# Antibody changes against a Pseudomonas transmembrane protein

The target is a transmembrane protein from Pseudomonas, possibly just one domain of it: MIKHLRNLGWATAFVLTLILGMTFGRLSVERRESLDFWCVGESAHRVIANTKSAWLITRFRLNLIPVGPSHMRMIARVYDADSGVEIGSLRRNSAFRIERQGARLQISVLRSAKGDGDDSGLDLPGSVGMFIFQSGASLSYWIRPLTATRYLIDDGNDTFILCSRR

The starting antibody Fv, with its heavy chain (HC) and light chain (LC) each numbered sequentially: VH: QVQLQQPGSELVRPGASVKLSCKASGYGSTGRIIHWVKQRPGQGLEWIGNIDPQTGTINYNEKFKRKATLTVDTSSNTAYMELSSLTSEDSAVYFCTVGQLRYWGQGTSVTVSS VL: DVVMTQTPLSLPVSLGDQASISCRSSQSLLDDDGDNRLHWYLQKPGQSPKLLIYKASNRFSGVPDRFSGSGSGTDFTLKISRVEAEDLGVYFCSQTLHKPFTFGGGTKLEIK

In silico complex, binder last:
Amino acid sequence: MIKHLRNLGWATAFVLTLILGMTFGRLSVERRESLDFWCVGESAHRVIANTKSAWLITRFRLNLIPVGPSHMRMIARVYDADSGVEIGSLRRNSAFRIERQGARLQISVLRSAKGDGDDSGLDLPGSVGMFIFQSGASLSYWIRPLTATRYLIDDGNDTFILCSRR
Amino acid sequence: QVQLQQPGSELVRPGASVKLSCKASGYGSTGRIIHWVKQRPGQGLEWIGNIDPQTGTINYNEKFKRKATLTVDTSSNTAYMELSSLTSEDSAVYFCTVGQLRYWGQGTSVTVSS
Amino acid sequence: DVVMTQTPLSLPVSLGDQASISCRSSQSLLDDDGDNRLHWYLQKPGQSPKLLIYKASNRFSGVPDRFSGSGSGTDFTLKISRVEAEDLGVYFCSQTLHKPFTFGGGTKLEIK
């Protein structure tokens, strides 16, 4: 009788330890697998074919995946800088690999493409902060926490993007 | 503003082909995806397809895939649609449009007459 | 293909009346970015379509504020608060989310 109760106690403790270990492992893996951000930015770009500037009001979703391709999606409304009239929408997607070096995030762009509904006609030259939408580019971001849910992304070229964790 | 120039009318024989032009000009006109739309009385408006001059990508409405051929000459900022094997069913006004259907040309009236 | 159903087909009005035109889609027109890719046009006889409202509710440049658009997903409405003579013609909606792009059948706004 007493031997069976001790054996049940050990088996129960072992099962509870195993369940806690599996649960903790799952939560740790889930927290490491992706980070989603909402980011806001403003930029001005020269429209090469028309020699006029356009003003972009942009939003970004940035999904950082430690193991596997990471993704960034940019959505911008395009305005004529002189008149302020909305002339189109810009939509871009990037898939990239990351390598973390402390606060530095080394990025290798795998591919970039126009998103569905892009009607901007803009060519995004390799301007500061836009290389992430150029296939084959290599760049660095620095990610600094401001609060538990807010981050500053610094591209090293005096462009800062404010992001909120989803 | 973006302006799209189309010829006013084309008179063609059954069985022939016609090549319609759409010349874009004005601010923000280069690199825009050009769409083509057919309008017949009683049939309403029908999207034929589009062409992206930046990537060369073409999308056809399946209904028009064997009827229409879309091309673009980026040096002249002019899009073309060739309609083949014309019948009376092809008599319509054909519009070009850009900016997700924001800016429209004046349309070309195609009349197929024997 | 996404079916766009417009009602009414004909809308007789007196000048100064309110007008309301409905457009329903067989599939949601709300994209992943929160935009309804539904647009409203006026076409007068012998003319090309002219954009009035884009993305369900945004007035295009130069469009009078008596025009307003509303709705989301599958049900959309164009309203004209006080009809003027220049507003007469055929109104139609279009969707630009699902290929092939499709159009409503049109609503003729005409004098009683």

All structures and binding effects here are computational predictions, not laboratory measurements.

## 1. HC G28F

Is binding to the target diminished in the HC G28F mutant?

No, it is predicted to be greatly enhanced. HC Gly28, in CDR-H1, only grazes target Asn50. Phenylalanine reaches target Ala49, Ala54, Ile87 and Leu122, although neighboring HC Tyr27 loses its own contact with Ile87. The ring probably helps by covering a nonpolar patch that glycine, with no side chain, cannot fill. This mutant becomes the parent sequence.

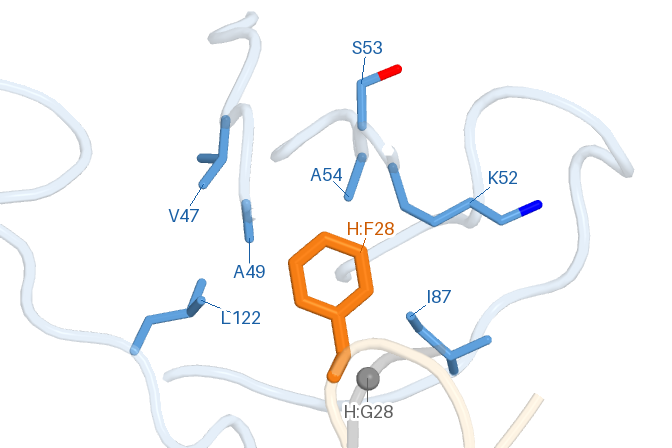
HC G28F near target Ala49, Ala54, Ile87 and Leu122, with the old side chain gray, the new one orange and target residues blue. The close-ups each come from a single predicted structure, whose polar contacts are dashed; the discussion ignores those that don't recur across predictions.

## 2. LC F60W

Is LC F60W likely to make the binder stickier toward the target?

No, predicted binding is about the same. LC Phe60, in CDR-L2, brushes target Val85 and Glu86, and tryptophan brushes only Glu86. The larger ring appears to find no extra surface to cover, and the parent sequence stays.

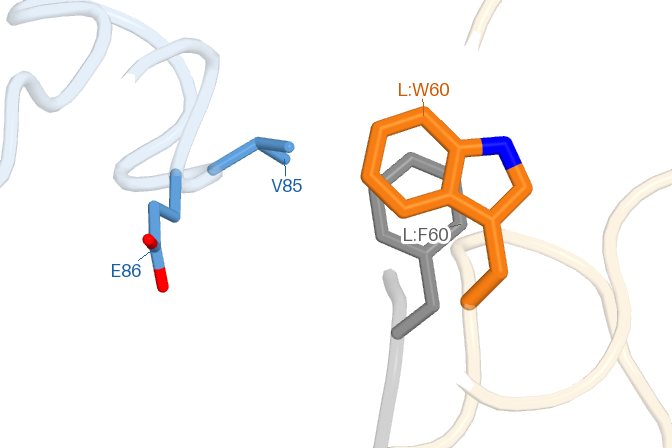
LC F60W beside target Val85 and Glu86.

## 3. HC Y27T, HC R102Y and LC F60W

Imagine a version that differs from the parent sequence only by HC Y27T, HC R102Y and LC F60W. How would its affinity compare?

Its predicted affinity is higher. HC Thr27 keeps tyrosine's contact with target Lys52 but gives up packing and a hydrogen bond with target Asp80. In CDR-H3, HC Arg102 forms salt bridges with target Glu86 and Asp119, whereas tyrosine just skims Glu86. LC Trp60 now rests against target Val85, and HC Phe28 loses target Leu122.

These contacts, mostly losses, do not explain the gain. F60W alone made little difference, which hints at a role for the HC changes, but neither is isolated. All three are carried forward.

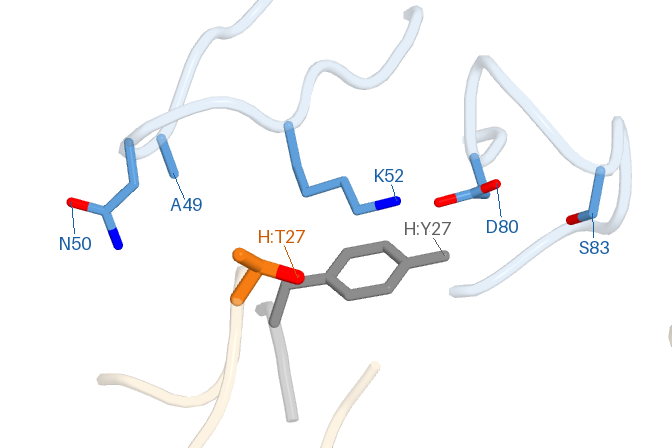
HC Y27T near target Lys52 and Asp80.

## 4. HC T30K

Is HC T30K best labeled beneficial, detrimental or neutral?

Neutral, according to the prediction. At this CDR-H1 position, threonine and lysine both make only glancing contact with target Gly121, so the added charge seems to have no partner. Contacts elsewhere shift in both directions, including a new salt bridge between LC Asp33 and target Arg59. The change is not kept.

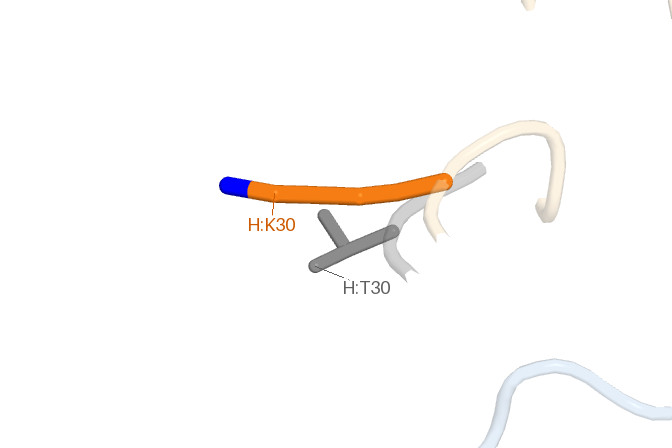
HC T30K, with no target residue close enough to be drawn.

## 5. HC T27Y, HC R32Y and HC Q54E

Do HC T27Y, HC R32Y and HC Q54E together weaken or strengthen the binder's grip?

They weaken the modelled grip greatly. The restored HC Tyr27 actually adds contacts, including hydrogen bonds to the backbone of target Ser53 and Ala54. In CDR-H1, however, HC Arg32 hydrogen-bonds to the backbone of target Ile87 and Asp119, while tyrosine merely lies against the Asp119–Gly121 loop. In CDR-H2, HC Gln54 hydrogen-bonds to target Lys114 and the Gly121 backbone. Glutamate trades those bonds for a salt bridge with Lys114 and sits near the like charge of target Asp123.

Lost hydrogen bonds and repulsion may outweigh the new contacts, though no single change can be blamed. The parent sequence stays.

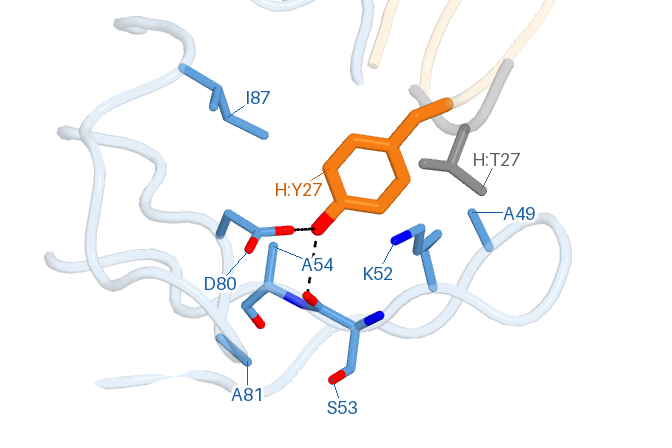
HC T27Y near target Lys52, Ser53, Ala54 and Ile87.

## 6. LC D33E

Up, down or flat: where does binding go after LC D33E?

Predicted binding goes up. LC Asp33, in CDR-L1, packs against target Ile75 and pairs with target Arg91. Glutamate keeps the Ile75 contact, pairs with target Arg59 instead, and adds a hydrogen bond involving backbone with target Arg77. The charge is the same, so the extra reach probably fits this arginine cluster better. The change joins the parent sequence.

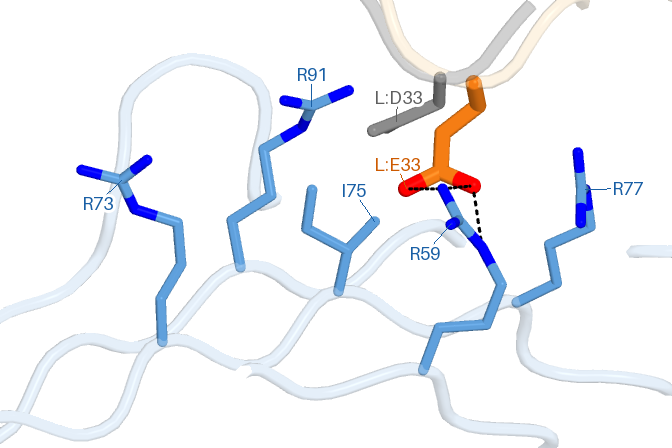
LC D33E among target Arg59, Ile75, Arg77 and Arg91.

## 7. LC W60I

Is binding diminished in the LC W60I mutant?

Yes, the model has it diminished. Isoleucine still sits against target Val85, as tryptophan does, but other packing is lost: LC Ser61 with Val85, HC Phe28 with target Val47, and HC Arg32 with target Ser120. LC Glu33 gains a salt bridge with target Arg91. Since phenylalanine and tryptophan performed alike earlier, a broad aromatic ring may seat this loop better than a branched side chain. LC Trp60 stays.

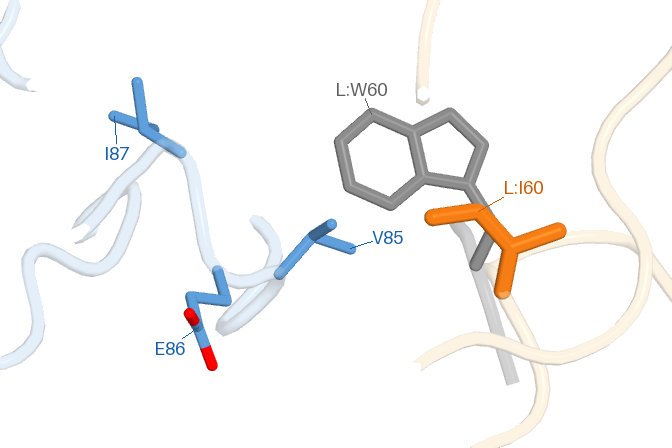
LC W60I near target Val85, Glu86 and Ile87.

## 8. LC D31L and LC R59Q

Are LC D31L and LC R59Q likely to make the binder stickier?

No, it is expected to be far less sticky. LC Asp31, in CDR-L1, lightly touches target Arg91, and leucine packs against that arginine without offering a countercharge. LC Arg59, in CDR-L2, grazes target Val85, while glutamine makes no lasting contact. The salt bridge from LC Asp35 to target Arg77 also disappears, along with packing by HC Ile33 and LC Tyr54.

Removing an acid beside the target's arginines is a plausible cause, but the two changes are not separated. Neither is kept.

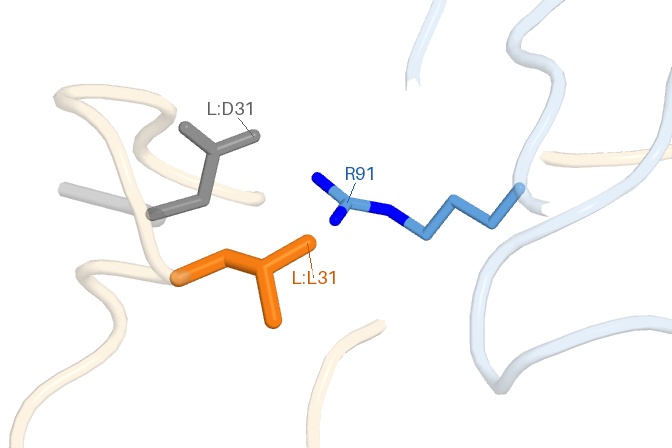
LC D31L beside target Arg91.

## 9. LC K99R

Suppose LC K99R is the only difference from the parent sequence. How would affinity compare?

Computed affinity is roughly unchanged. At this CDR-L3 position, lysine and arginine each just reach target Asp116, so the swap preserves both the charge and the marginal contact. LC Glu33 gains a salt bridge with target Arg91, to no evident benefit. LC Lys99 stays.

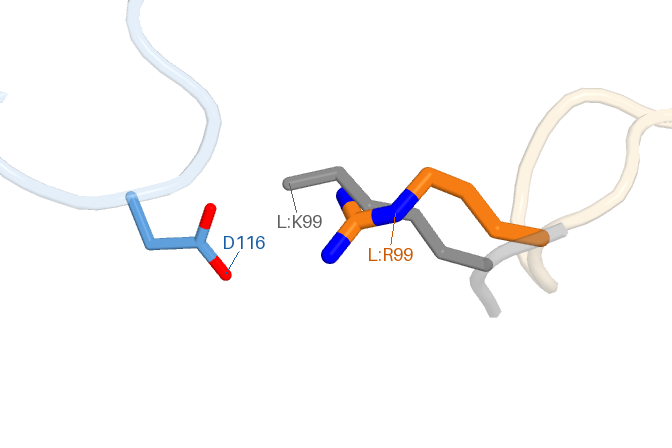
LC K99R near target Asp116.

## 10. HC Q100K and LC R37L

Which label fits HC Q100K with LC R37L: beneficial, detrimental or neutral?

The predicted effect is beneficial. HC Gln100, in CDR-H3, hydrogen-bonds to target Asp119. Lysine keeps the bond involving backbone, forms a salt bridge with Asp119 and adds a hydrogen bond to target Ser89. In CDR-L1, LC Arg37 sits close to the like charge of target Arg91, whereas leucine has no steady contact.

One change adds an attraction and the other removes a likely repulsion, so either or both could account for the gain. Both enter the parent sequence.

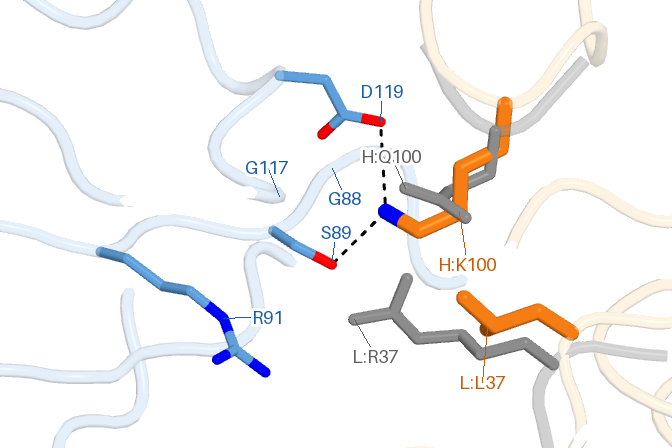
HC Q100K and LC R37L near target Ser89, Arg91 and Asp119.

## 11. HC I33R, HC D52V and LC D35Y

Would HC I33R, HC D52V and LC D35Y tighten or loosen the binder's hold?

They are predicted to loosen it greatly. The mutant has no reliably modelled placement on the target, so its new contacts are unknown. In the parent sequence, HC Ile33 of CDR-H1 packs against target Asp119, HC Asp52 of CDR-H2 pairs with target Lys114, and LC Asp35 of CDR-L1 pairs with target Arg77, despite lying near acidic target Glu86.

Valine and tyrosine cannot form those salt bridges, and arginine may be too long for isoleucine's place. Any of these could contribute, and none is kept.

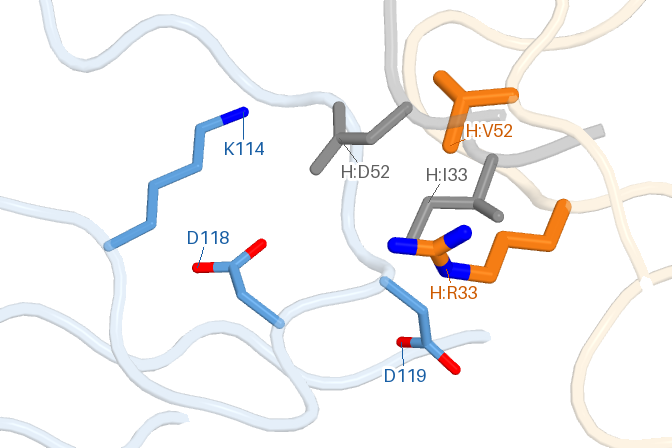
HC I33R and HC D52V with target Lys114, Asp118 and Asp119.

## 12. HC T30R

After HC T30R, is binding up, down or flat?

Flat, in the model. Arginine skims target Gly121 just as threonine does, and HC Thr27 picks up a contact with target Ala49. Together with the lysine result, this suggests that HC position 30 is too peripheral for a positive charge to matter. The parent sequence stays.

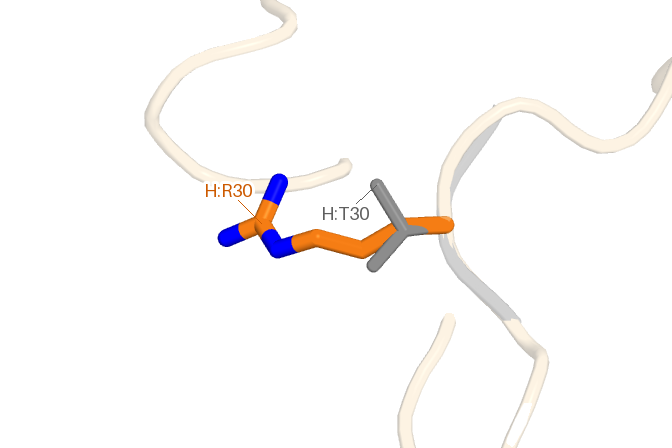
HC T30R, with no target residue near enough to appear.

## 13. HC T27K and HC I33R

Is binding diminished in the mutant carrying HC T27K and HC I33R?

Yes, predicted binding falls sharply, and the model cannot place this mutant with confidence. HC Thr27 lies against target Lys52, where a lysine could meet repulsion. HC Ile33 lies against target Asp119, where arginine looks complementary in charge but may not fit. Both mutants containing I33R fare very poorly, which casts suspicion on it, though it is never tried alone. Neither change is kept.

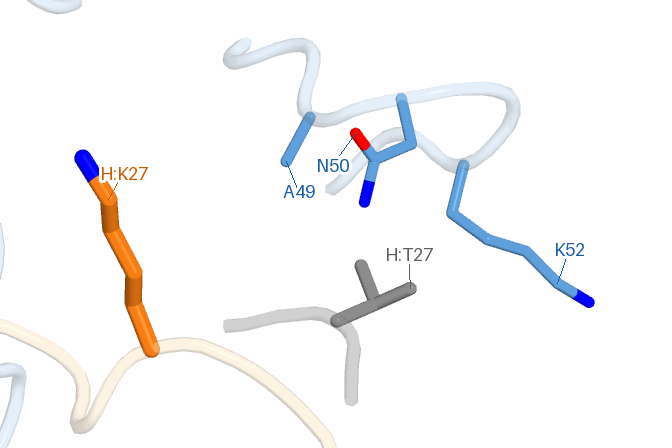
HC T27K laid onto the parent sequence's pose, near target Ala49, Asn50 and Lys52.

## 14. HC Y103L, LC W60D and LC S61N

Should HC Y103L, LC W60D and LC S61N make the binder stickier?

No, it is predicted to be less sticky. HC Tyr103, in CDR-H3, brushes target Ile87, and leucine loses that touch. LC Asp60 only grazes target Val85, which tryptophan packs against. Next door, LC Asn61 sits more closely against target Ser83 and Val85 than serine does. HC Phe28 loses target Ile87, and HC Lys100 exchanges hydrogen bonds with target Ser89 and Asp119 for contact with target Gly117.

Reduced nonpolar packing may be responsible, in line with the W60I result, but the changes cannot be judged separately. The parent sequence stays.

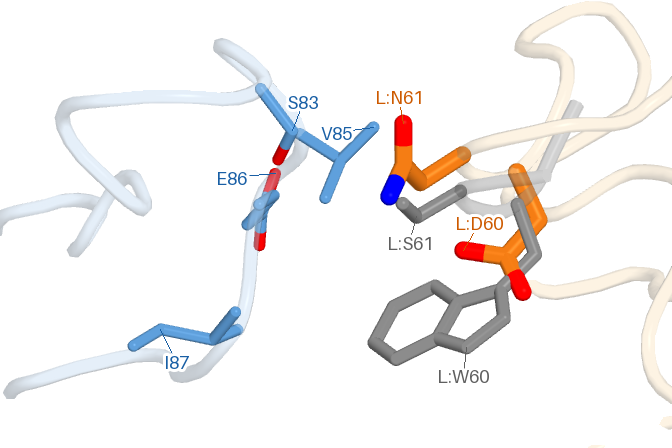
LC W60D and LC S61N near target Ser83, Val85, Glu86 and Ile87.

## The best design and what the target wants

Mutant 10 is the best overall, with a confidently modelled interface and far better predicted binding than the start. It carries HC Y27T, G28F, Q100K and R102Y, plus LC D33E, R37L and F60W.

Its sequence is: VH: QVQLQQPGSELVRPGASVKLSCKASGTFSTGRIIHWVKQRPGQGLEWIGNIDPQTGTINYNEKFKRKATLTVDTSSNTAYMELSSLTSEDSAVYFCTVGKLYYWGQGTSVTVSS VL: DVVMTQTPLSLPVSLGDQASISCRSSQSLLDDEGDNLLHWYLQKPGQSPKLLIYKASNRWSGVPDRFSGSGSGTDFTLKISRVEAEDLGVYFCSQTLHKPFTFGGGTKLEIK

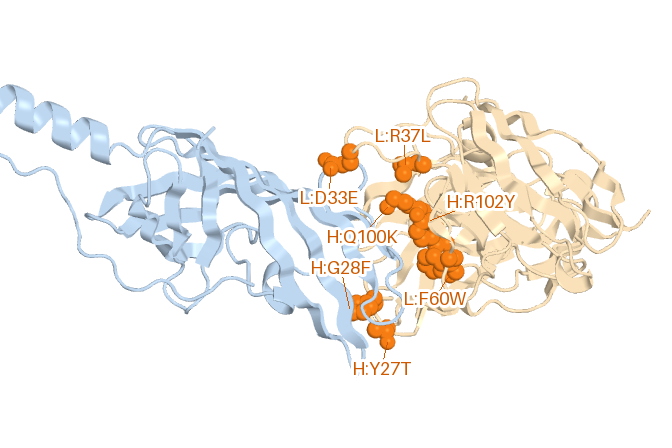
The whole final complex, with the target pale blue, the binder pale orange and side chains that differ from the start as orange spheres.

The predictions favor nonpolar rings at two places. The clearest is HC Phe28, covering the strand surface around target Val47, Ala49, Ala54 and Ile87. The other is LC position 60, beside target Val85, where tryptophan or phenylalanine serves.

They also favor matched charges. Acidic LC Asp32, Glu33 and Asp35 pair with target Arg91, Arg59 and Arg77 respectively, with glutamate preferred over aspartate at LC position 33. HC Asp52 meets target Lys114, and HC Lys100 meets target Asp119. HC Arg32 and Gln54 supply hydrogen bonds to the target backbone, while HC Ile33 packs against target Asp119.

Positive charge at HC position 30 and arginine at LC position 99 bring no predicted gain, and isoleucine at LC position 60 is disfavored. On the weaker evidence of combined changes, the predictions favor keeping the CDR-L1 acids and HC Arg32, Asp52 and Gln54, and avoiding positive charge at HC positions 27 and 33 and LC position 37.